The target is a hydrolase from Brachyspira: MTDIKLLIFDMDGTLIDSAYLNYYSYSNAFREFNIELDEEYYYKKCFGLHYKTFVSNILDLNKITEDKDALIEKIHIKKEEIYLNNLNLLDIHPFIYETILSNRGKKKLALATTASPNGVYGILKAFKLDEVFDLVLTGADITNKKPHPEIFFKCMDYFNVSNKETIIFEDSEVGLEAAYGTKAWVMKVEKWVK

The starting binder is an 80-residue miniprotein: MSKEIEKKLDELFNKIVRNYLATGGKMPNGFVASLELLFEVIQKLVKKGKVSEDEKEDLKKKFQKVLEKNGIDVDLDDIV

Folding the sequences together gives this model.
Amino acid sequence: MTDIKLLIFDMDGTLIDSAYLNYYSYSNAFREFNIELDEEYYYKKCFGLHYKTFVSNILDLNKITEDKDALIEKIHIKKEEIYLNNLNLLDIHPFIYETILSNRGKKKLALATTASPNGVYGILKAFKLDEVFDLVLTGADITNKKPHPEIFFKCMDYFNVSNKETIIFEDSEVGLEAAYGTKAWVMKVEKWVK
Amino acid sequence: MSKEIEKKLDELFNKIVRNYLATGGKMPNGFVASLELLFEVIQKLVKKGKVSEDEKEDLKKKFQKVLEKNGIDVDLDDIV
Repeated sequence: MTDIKLLIFDMDGTLIDSAYLNYYSYSNAFREFNIELDEEYYYKKCFGLHYKTFVSNILDLNKITEDKDALIEKIHIKKEEIYLNNLNLLDIHPFIYETILSNRGKKKLALATTASPNGVYGILKAFKLDEVFDLVLTGADITNKKPHPEIFFKCMDYFNVSNKETIIFEDSEVGLEAAYGTKAWVMKVEKWVK
Repeated sequence: MSKEIEKKLDELFNKIVRNYLATGGKMPNGFVASLELLFEVIQKLVKKGKVSEDEKEDLKKKFQKVLEKNGIDVDLDDIV
């Protein structure tokens, strides 16, 4: 019988819920350019799309056609600044958080996210998790993003543990496809709702 | 124990069971480990005063019945 030695966690949708903070950050970033972003419109038309796509669409709706690529990047940079200054608006999944803390020093703990390093480490510090994970892999650490299983195999390789000794926590379709590709035990995480 | 905490613990337990059944009862190590993780969380809630020892025992009995109803031969007394 194989003992579980490694717990691998995704970040967005698993450890944290960042949907509102993403809206808040874009709304305030757009406002600096005299564009109002409706919350219902954001969730219906923007959520789930790449920022270059939905920011471009919003600029088109506001009849802004010149220097769009540069403006898209300016808005995104401003959004990231606002995001990092307002991490208190994130919700943490209480079961995942407690599972991490309860297993510190008992099992190897890895964070495996496609997010950028600066955002990841800012979030970890905000929740006092910056020294809790034994390994943090970000989008900067991989060649092949989810649904490719690379990031999860890199976690296993780092600790020299097998898929039979590993649990992967994931919430998204592409993340679950990546996790199932390893043949490890997969815990599908549901949102923590009232 | 609050209604919100009880609902969330029930949802976590039922997800663990559904995952196990979806594998066709394969991967018993992952299943048992997931139940251990759940009861570690429950014990933390007991220490914080959010769940009583009696409420923990009631949850264990309820969860045991769900395991039996699904033909899962795991005794939660061996896990806690």

The site combines a target helix carrying Phe95, Glu98, Thr99 and Asn103, a strand carrying Trp185 and Met187, and both ends of the chain. The binder covers it with two helices and their connecting loop. Structures and binding outcomes here are all predictions, with no measurements behind them. Each mutant is built on and compared with the working design, the best so far.

## Positions 8 and 29

What happens with Lys8Ile+Asn29Tyr, one mutation in each binder helix? The pair is predicted to be very harmful and is dropped. Lys8 originally rests against the target's Trp192, and Asn29 against its Thr2. The mutant has no reliable bound structure, so we cannot tell whether either more hydrophobic replacement finds a partner.

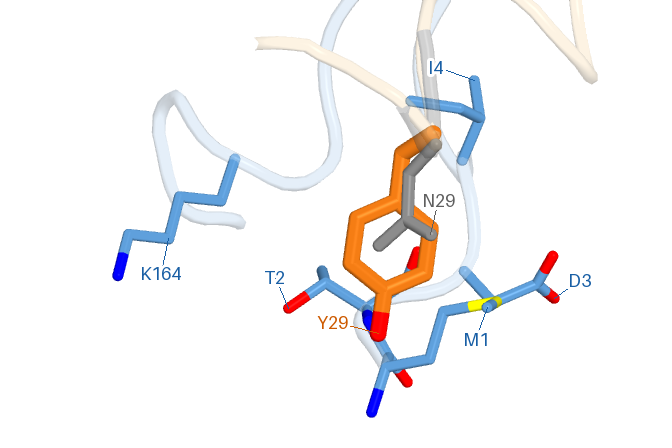
Asn29Tyr, laid onto the earlier design's pose near target Met1, Thr2 and Lys164, with the old side chain gray, the new one orange and target residues blue. These views use one predicted model apiece and draw its polar contacts as dashes; a bond that most other predictions lack is treated as absent in the text.

## Positions 12, 23 and 48

How does Leu12Pro+Thr23Leu+Lys48Arg fare? It is predicted to be harmful, and the starting design stays. In that design, Leu12 lies against target Phe95 and Trp192, Thr23 grazes Trp185, and Lys48 forms a salt bridge with Glu98. The mutant's placement is uncertain. Proline within the first helix is a plausible culprit because it breaks backbone hydrogen bonding, but it is not tested alone.

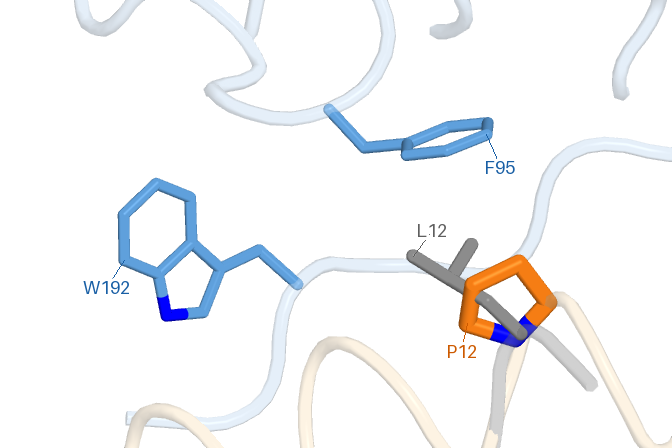
Leu12Pro beside target Phe95 and Trp192.

## Positions 19 and 30

Is there room for Asn19Tyr+Gly30Gln? This mutant is predicted to be very harmful and is discarded. Before the change, Asn19 in the first helix touches target Trp185, while Gly30 in the second skims Ile4, Ile167 and Trp185. Both replacements add considerable bulk. Crowding is possible, though no dependable model of the complex emerges to show it.

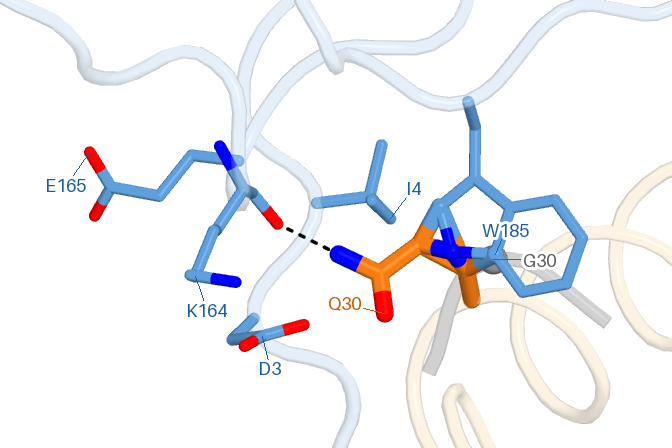
Gly30Gln near target Ile4, Lys164 and Trp185.

## Positions 8 and 15

What about replacing two first-helix lysines, with Lys8Asn+Lys15Met? The change is predicted to be very helpful and gives a new working design. Lys15 sits close to the target's Lys188, positive against positive, whereas uncharged Met15 nestles against Val189 and Glu190. Asn8 trades contact with Trp192 for a light touch on Val193.

Elsewhere, binder Arg18 gains a salt bridge to Glu190, and Asn19 meets Met187 and hydrogen-bonds to the Lys188 backbone. Relief of charge repulsion is a reasonable inference, although the two mutations share the credit.

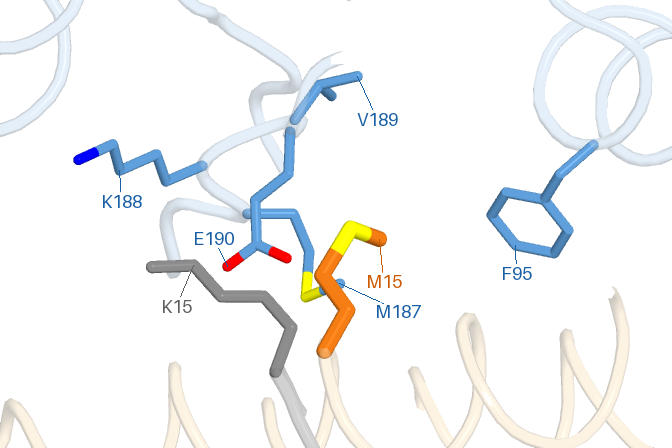
Lys15Met beside target Met187, Lys188, Val189 and Glu190.

## Positions 18, 34 and 36

Where does Arg18Phe+Ser34Ile+Glu36Pro take us? It is predicted to be strongly harmful, so we leave it behind. Phe18 gives up the salt bridge to target Glu190. In the second helix, Ile34 leans on Phe169 and Trp185 but cannot make serine's hydrogen bond to Trp185. Pro36 loses glutamate's contact with Met1 and its hydrogen bonds to Thr2, and may distort the helix. Any of these could contribute.

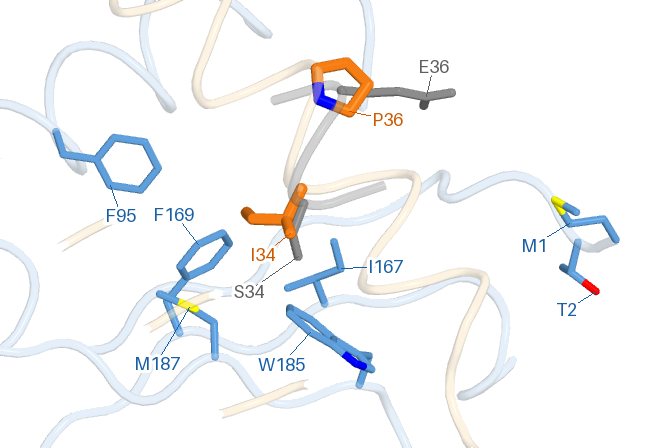
Ser34Ile and Glu36Pro with target Met1, Thr2, Phe169 and Trp185.

## Positions 40 and 44

Can the second helix reverse two charges, with Glu40Arg+Lys44Glu? The swap is predicted to be very harmful and is not kept. Arg40 preserves the hydrogen bond to target Asn103 and adds contact with Ser102, but brings a positive charge near Lys106. Lys44 brushes Glu98, Leu101 and Ser102, whereas Glu44 brushes only Ser102. The new charges may suit this helix poorly, with its acidic Glu98 and nearby basic Lys106.

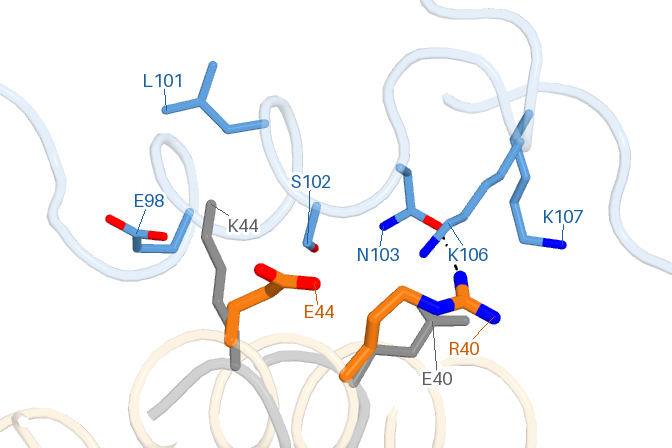
Glu40Arg and Lys44Glu facing target Glu98, Ser102, Asn103 and Lys106.

## Position 44

What does Lys44Tyr do alone? It is predicted to be harmless, with no clear gain, so lysine stays. The ring settles onto target Leu101 and Ser102, which lysine only skims. Binder Asn8 and Glu11 also reach Phe95, while Lys47 approaches the like-charged Lys106. Position 44 apparently does not require a positive charge.

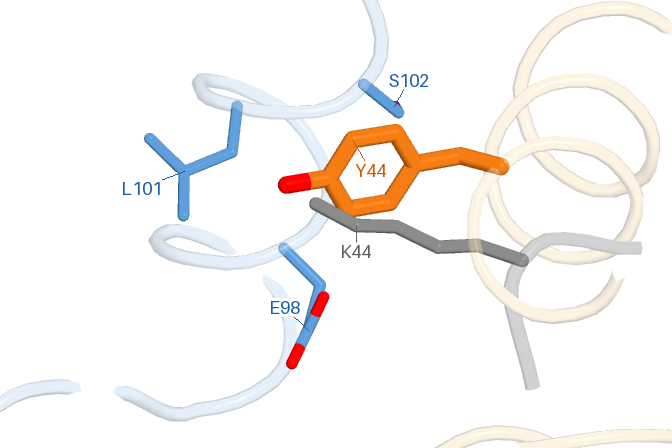
Lys44Tyr beside target Glu98, Leu101 and Ser102.

## Position 27

Does the connecting loop notice Met27Ala? Shortening this side chain is predicted to be harmless, and the working design is unchanged. Methionine covers target Ala184 and Trp185, and alanine still touches Trp185. Binder Glu11 also picks up Phe95. The extra reach of methionine seems to contribute little.

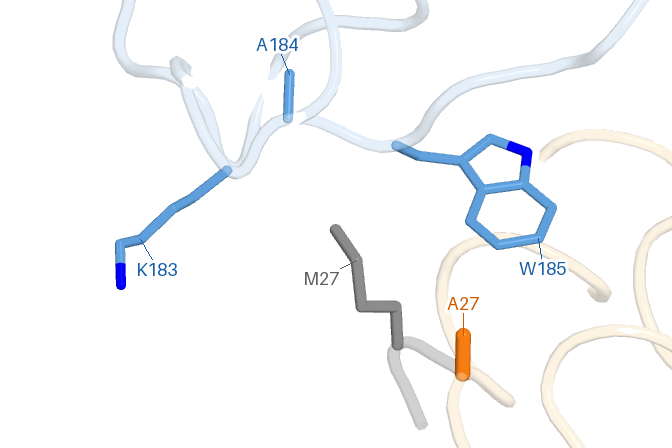
Met27Ala near target Lys183, Ala184 and Trp185.

## Positions 8, 23 and 37

How about Asn8Gln+Thr23Ile+Leu37Met, spread over both helices? The combination is predicted to be harmful and is set aside. Locally it looks attractive: Gln8 hydrogen-bonds to the backbone of target Val193, Ile23 stays on Trp185, and Met37 extends leucine's contacts with Leu7 and Thr99 to Asn103 and Phe169.

However, binder Asn19 and Gly30 lose backbone-mediated hydrogen bonds to Lys188 and Trp185, respectively, and Met15 leaves Glu190. Losses along this stretch may outweigh the gains, though the contacts do not settle it.

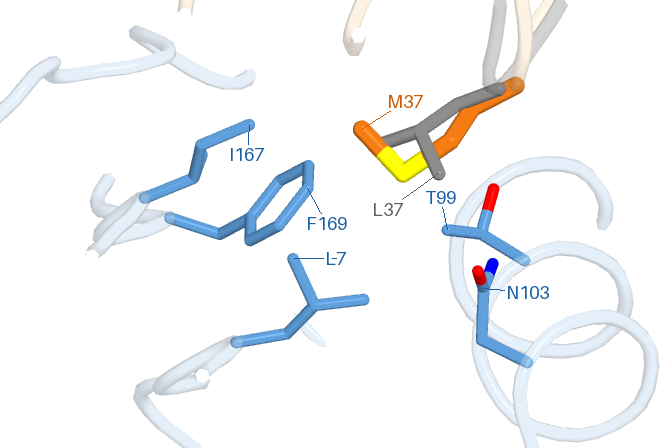
Leu37Met among target Leu7, Thr99, Asn103 and Phe169.

## Positions 23, 37 and 44

What follows from Thr23Met+Leu37Thr+Lys44Asn? This set is predicted to be very harmful and goes no further. In the working design, Thr23 meets target Trp185, Leu37 covers Leu7 and Thr99, and Lys44 is peripheral. The mutant cannot be placed with confidence. Smaller, more polar threonine might leave the patch under position 37 poorly filled, but that is conjecture.

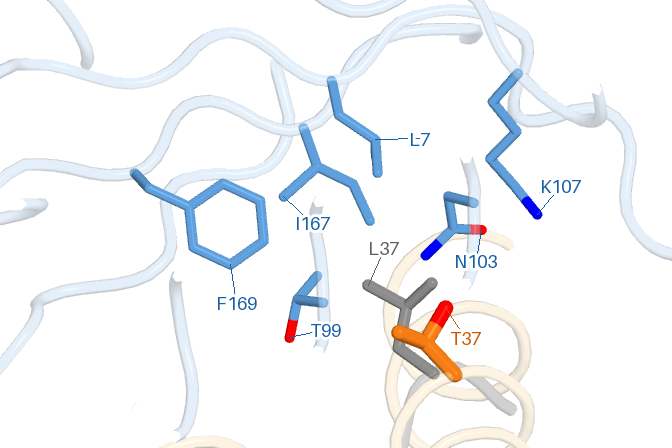
Leu37Thr near target Leu7, Thr99, Ile167 and Phe169.

## Position 30

How much can one methyl group do, in Gly30Ala? It is predicted to be very helpful, and this mutant becomes the working design. Glycine makes a backbone hydrogen bond to target Trp185, while alanine presses against that residue. Binder Glu4 gains Val193 and Lys194, and Asn8 regains Trp192, although Met15 leaves Val189 and Glu190 and Arg18 loses its salt bridge.

Alanine probably fills a small space and steadies the second helix, since it favors helices more than glycine does. The earlier glutamine may have been too large, though it came with another mutation.

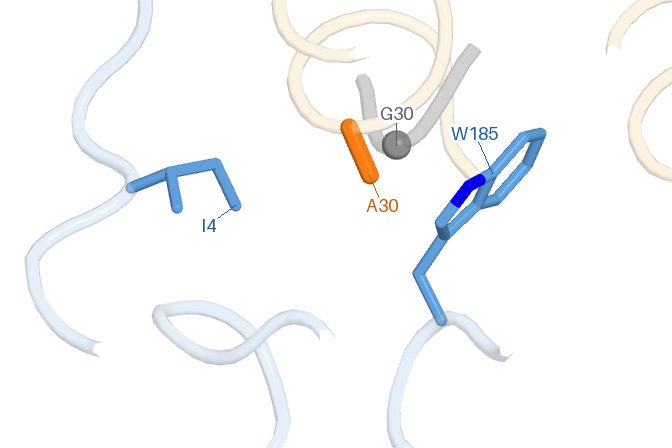
Gly30Ala beside target Ile4 and Trp185.

## Positions 4, 29 and 36

What do we get from Glu4Leu+Asn29His+Glu36Arg? The mutant is predicted to be strongly harmful and is rejected. Leu4, early in the first helix, keeps glutamate's contacts with target Val193 and Lys194. His29 stays on Thr2 and adds a hydrogen bond to the Lys164 backbone. Arg36 grazes Met1, where glutamate has no lasting partner. These contacts do not explain the decline.

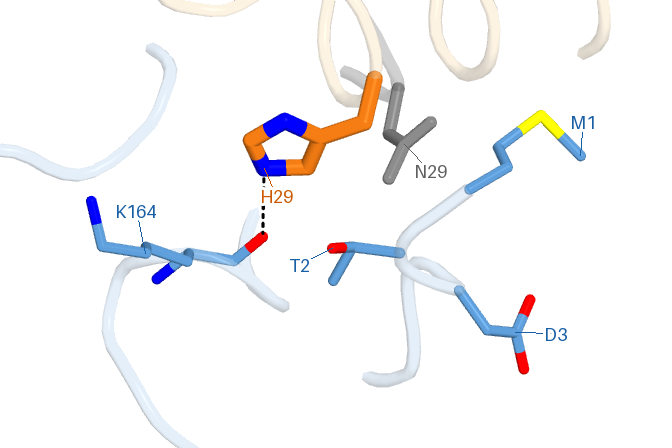
Asn29His near target Met1, Thr2 and Lys164.

## Position 4

And Glu4Leu by itself? It is predicted to be harmful, though less so than the triple, and glutamate stays. Leucine now only skims target Val193 and Lys194, while binder Met27 gains Lys164. A hydrophobic side chain may be ill suited to this probably exposed spot at the target's tail.

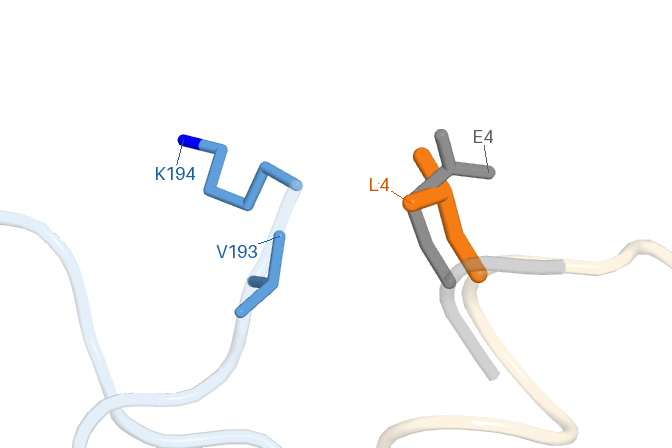
Glu4Leu beside target Val193 and Lys194.

## Positions 11, 12 and 22

How does the first helix take Glu11Leu+Leu12Tyr+Ala22Lys? Together these are predicted to be helpful, and all three enter the working design. Tyr12 keeps leucine's contact with target Phe95, adds Met187 and hydrogen-bonds to Thr99. Lys22 reaches Tyr180, where alanine has no steady partner. Leu11, like glutamate before it, touches the target only lightly.

Binder Lys7 also gains Val193, and Asn8 and Leu9 gain Phe95, while Glu4 leaves Lys194. Tyrosine's ring and hydroxyl look well matched to a partly polar surface, but its share of the gain is not isolated.

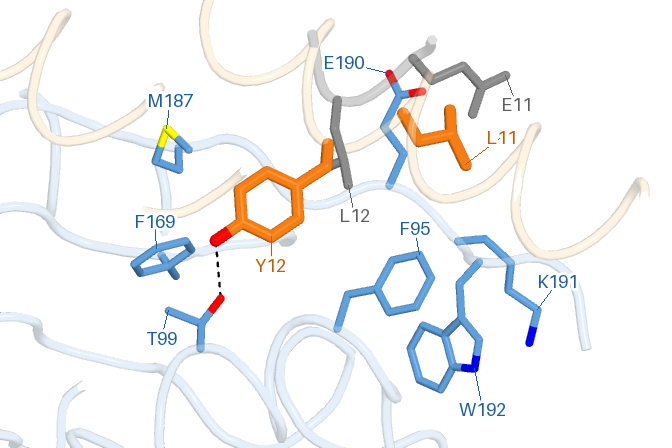
Leu12Tyr and Glu11Leu with target Phe95, Thr99, Met187 and Trp192.

## Position 45

Does trimming the second helix's side chain with Leu45Val matter? It is predicted to be harmless but no better, so we keep leucine. Both hydrophobic residues touch target Phe95. Elsewhere, Met27 trades Lys164 for Ala184, and Tyr20 and Ser34 lose their contact and hydrogen bond, respectively, with Trp185. Those interactions may be individually dispensable.

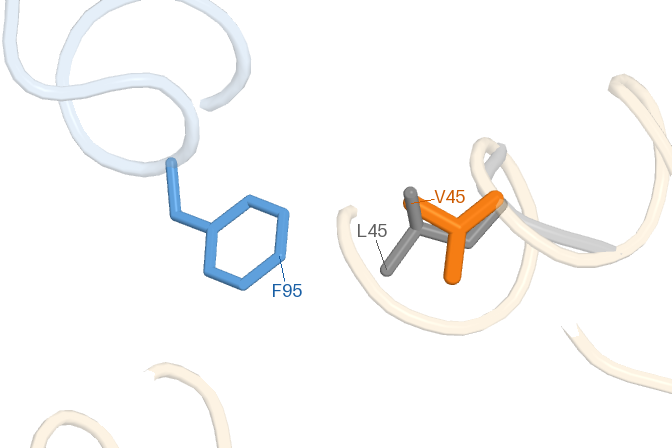
Leu45Val beside target Phe95.

## Positions 4, 31 and 40

What is the effect of Glu4Lys+Phe31Leu+Glu40Gln? The trio is predicted to be harmless, without enough benefit to be adopted. Lys4 retains target Val193 and adds Lys194. In the second helix, Leu31 takes over phenylalanine's contact with Trp185, and Gln40 preserves the hydrogen bond to Asn103 while touching Ser102. Unless opposing effects cancel, neither acidic charge nor the aromatic ring is essential.

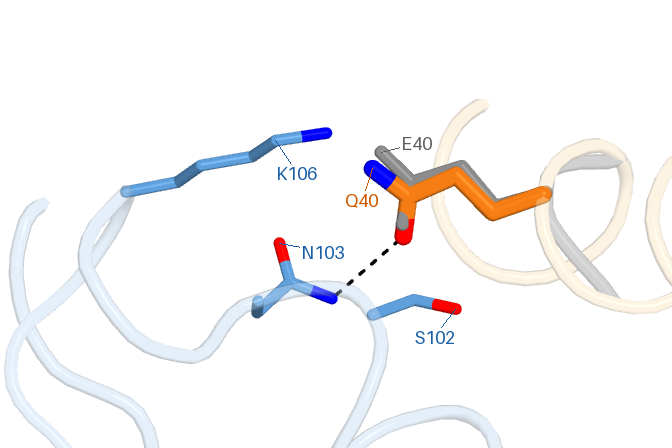
Glu40Gln facing target Ser102, Asn103 and Lys106.

## What the target wants

The best design carries Lys8Asn+Glu11Leu+Leu12Tyr+Lys15Met+Ala22Lys+Gly30Ala. It is predicted to bind far better than the start, with a confidently modelled interface.

Its sequence is: MSKEIEKNLDLYFNMIVRNYLKTGGKMPNAFVASLELLFEVIQKLVKKGKVSEDEKEDLKKKFQKVLEKNGIDVDLDDIV

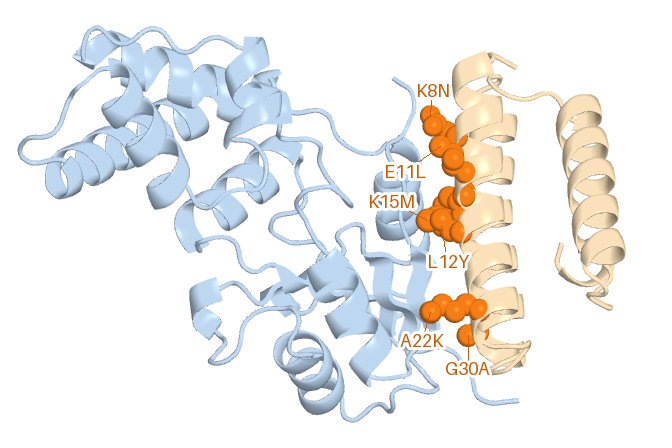
The whole final complex, with the target pale blue, the binder pale orange and side chains that differ from the start as orange spheres.

The predictions favor close coverage of target Trp185 and Met187. Binder Ala30 has the clearest individual support, with Ile16, Asn19, Tyr20, Phe31 and Ser34 completing the patch. Around target Phe95 and Thr99, they favor Tyr12 alongside hydrophobic residues at binder positions 9, 37, 41 and 45.

Toward the target's tail, the favored arrangement has uncharged Met15 beside Lys188, Arg18 paired with Glu190, Asn8 bonded to the Val193 backbone, and a charged residue at position 4. At the other edges, binder Asn29 bonds to the Thr2 and Lys164 backbones, Lys22 meets Tyr180, and glutamate or glutamine at position 40 bonds to Asn103. Positions 27, 44 and 45 allow some variation.

The predictions argue against leucine at position 4. With less certainty, because the mutations came in groups, they also disfavor helical prolines, bulk at positions 19, 29 and 30, replacing Leu37, and positive charges next to target Lys106 or Lys188.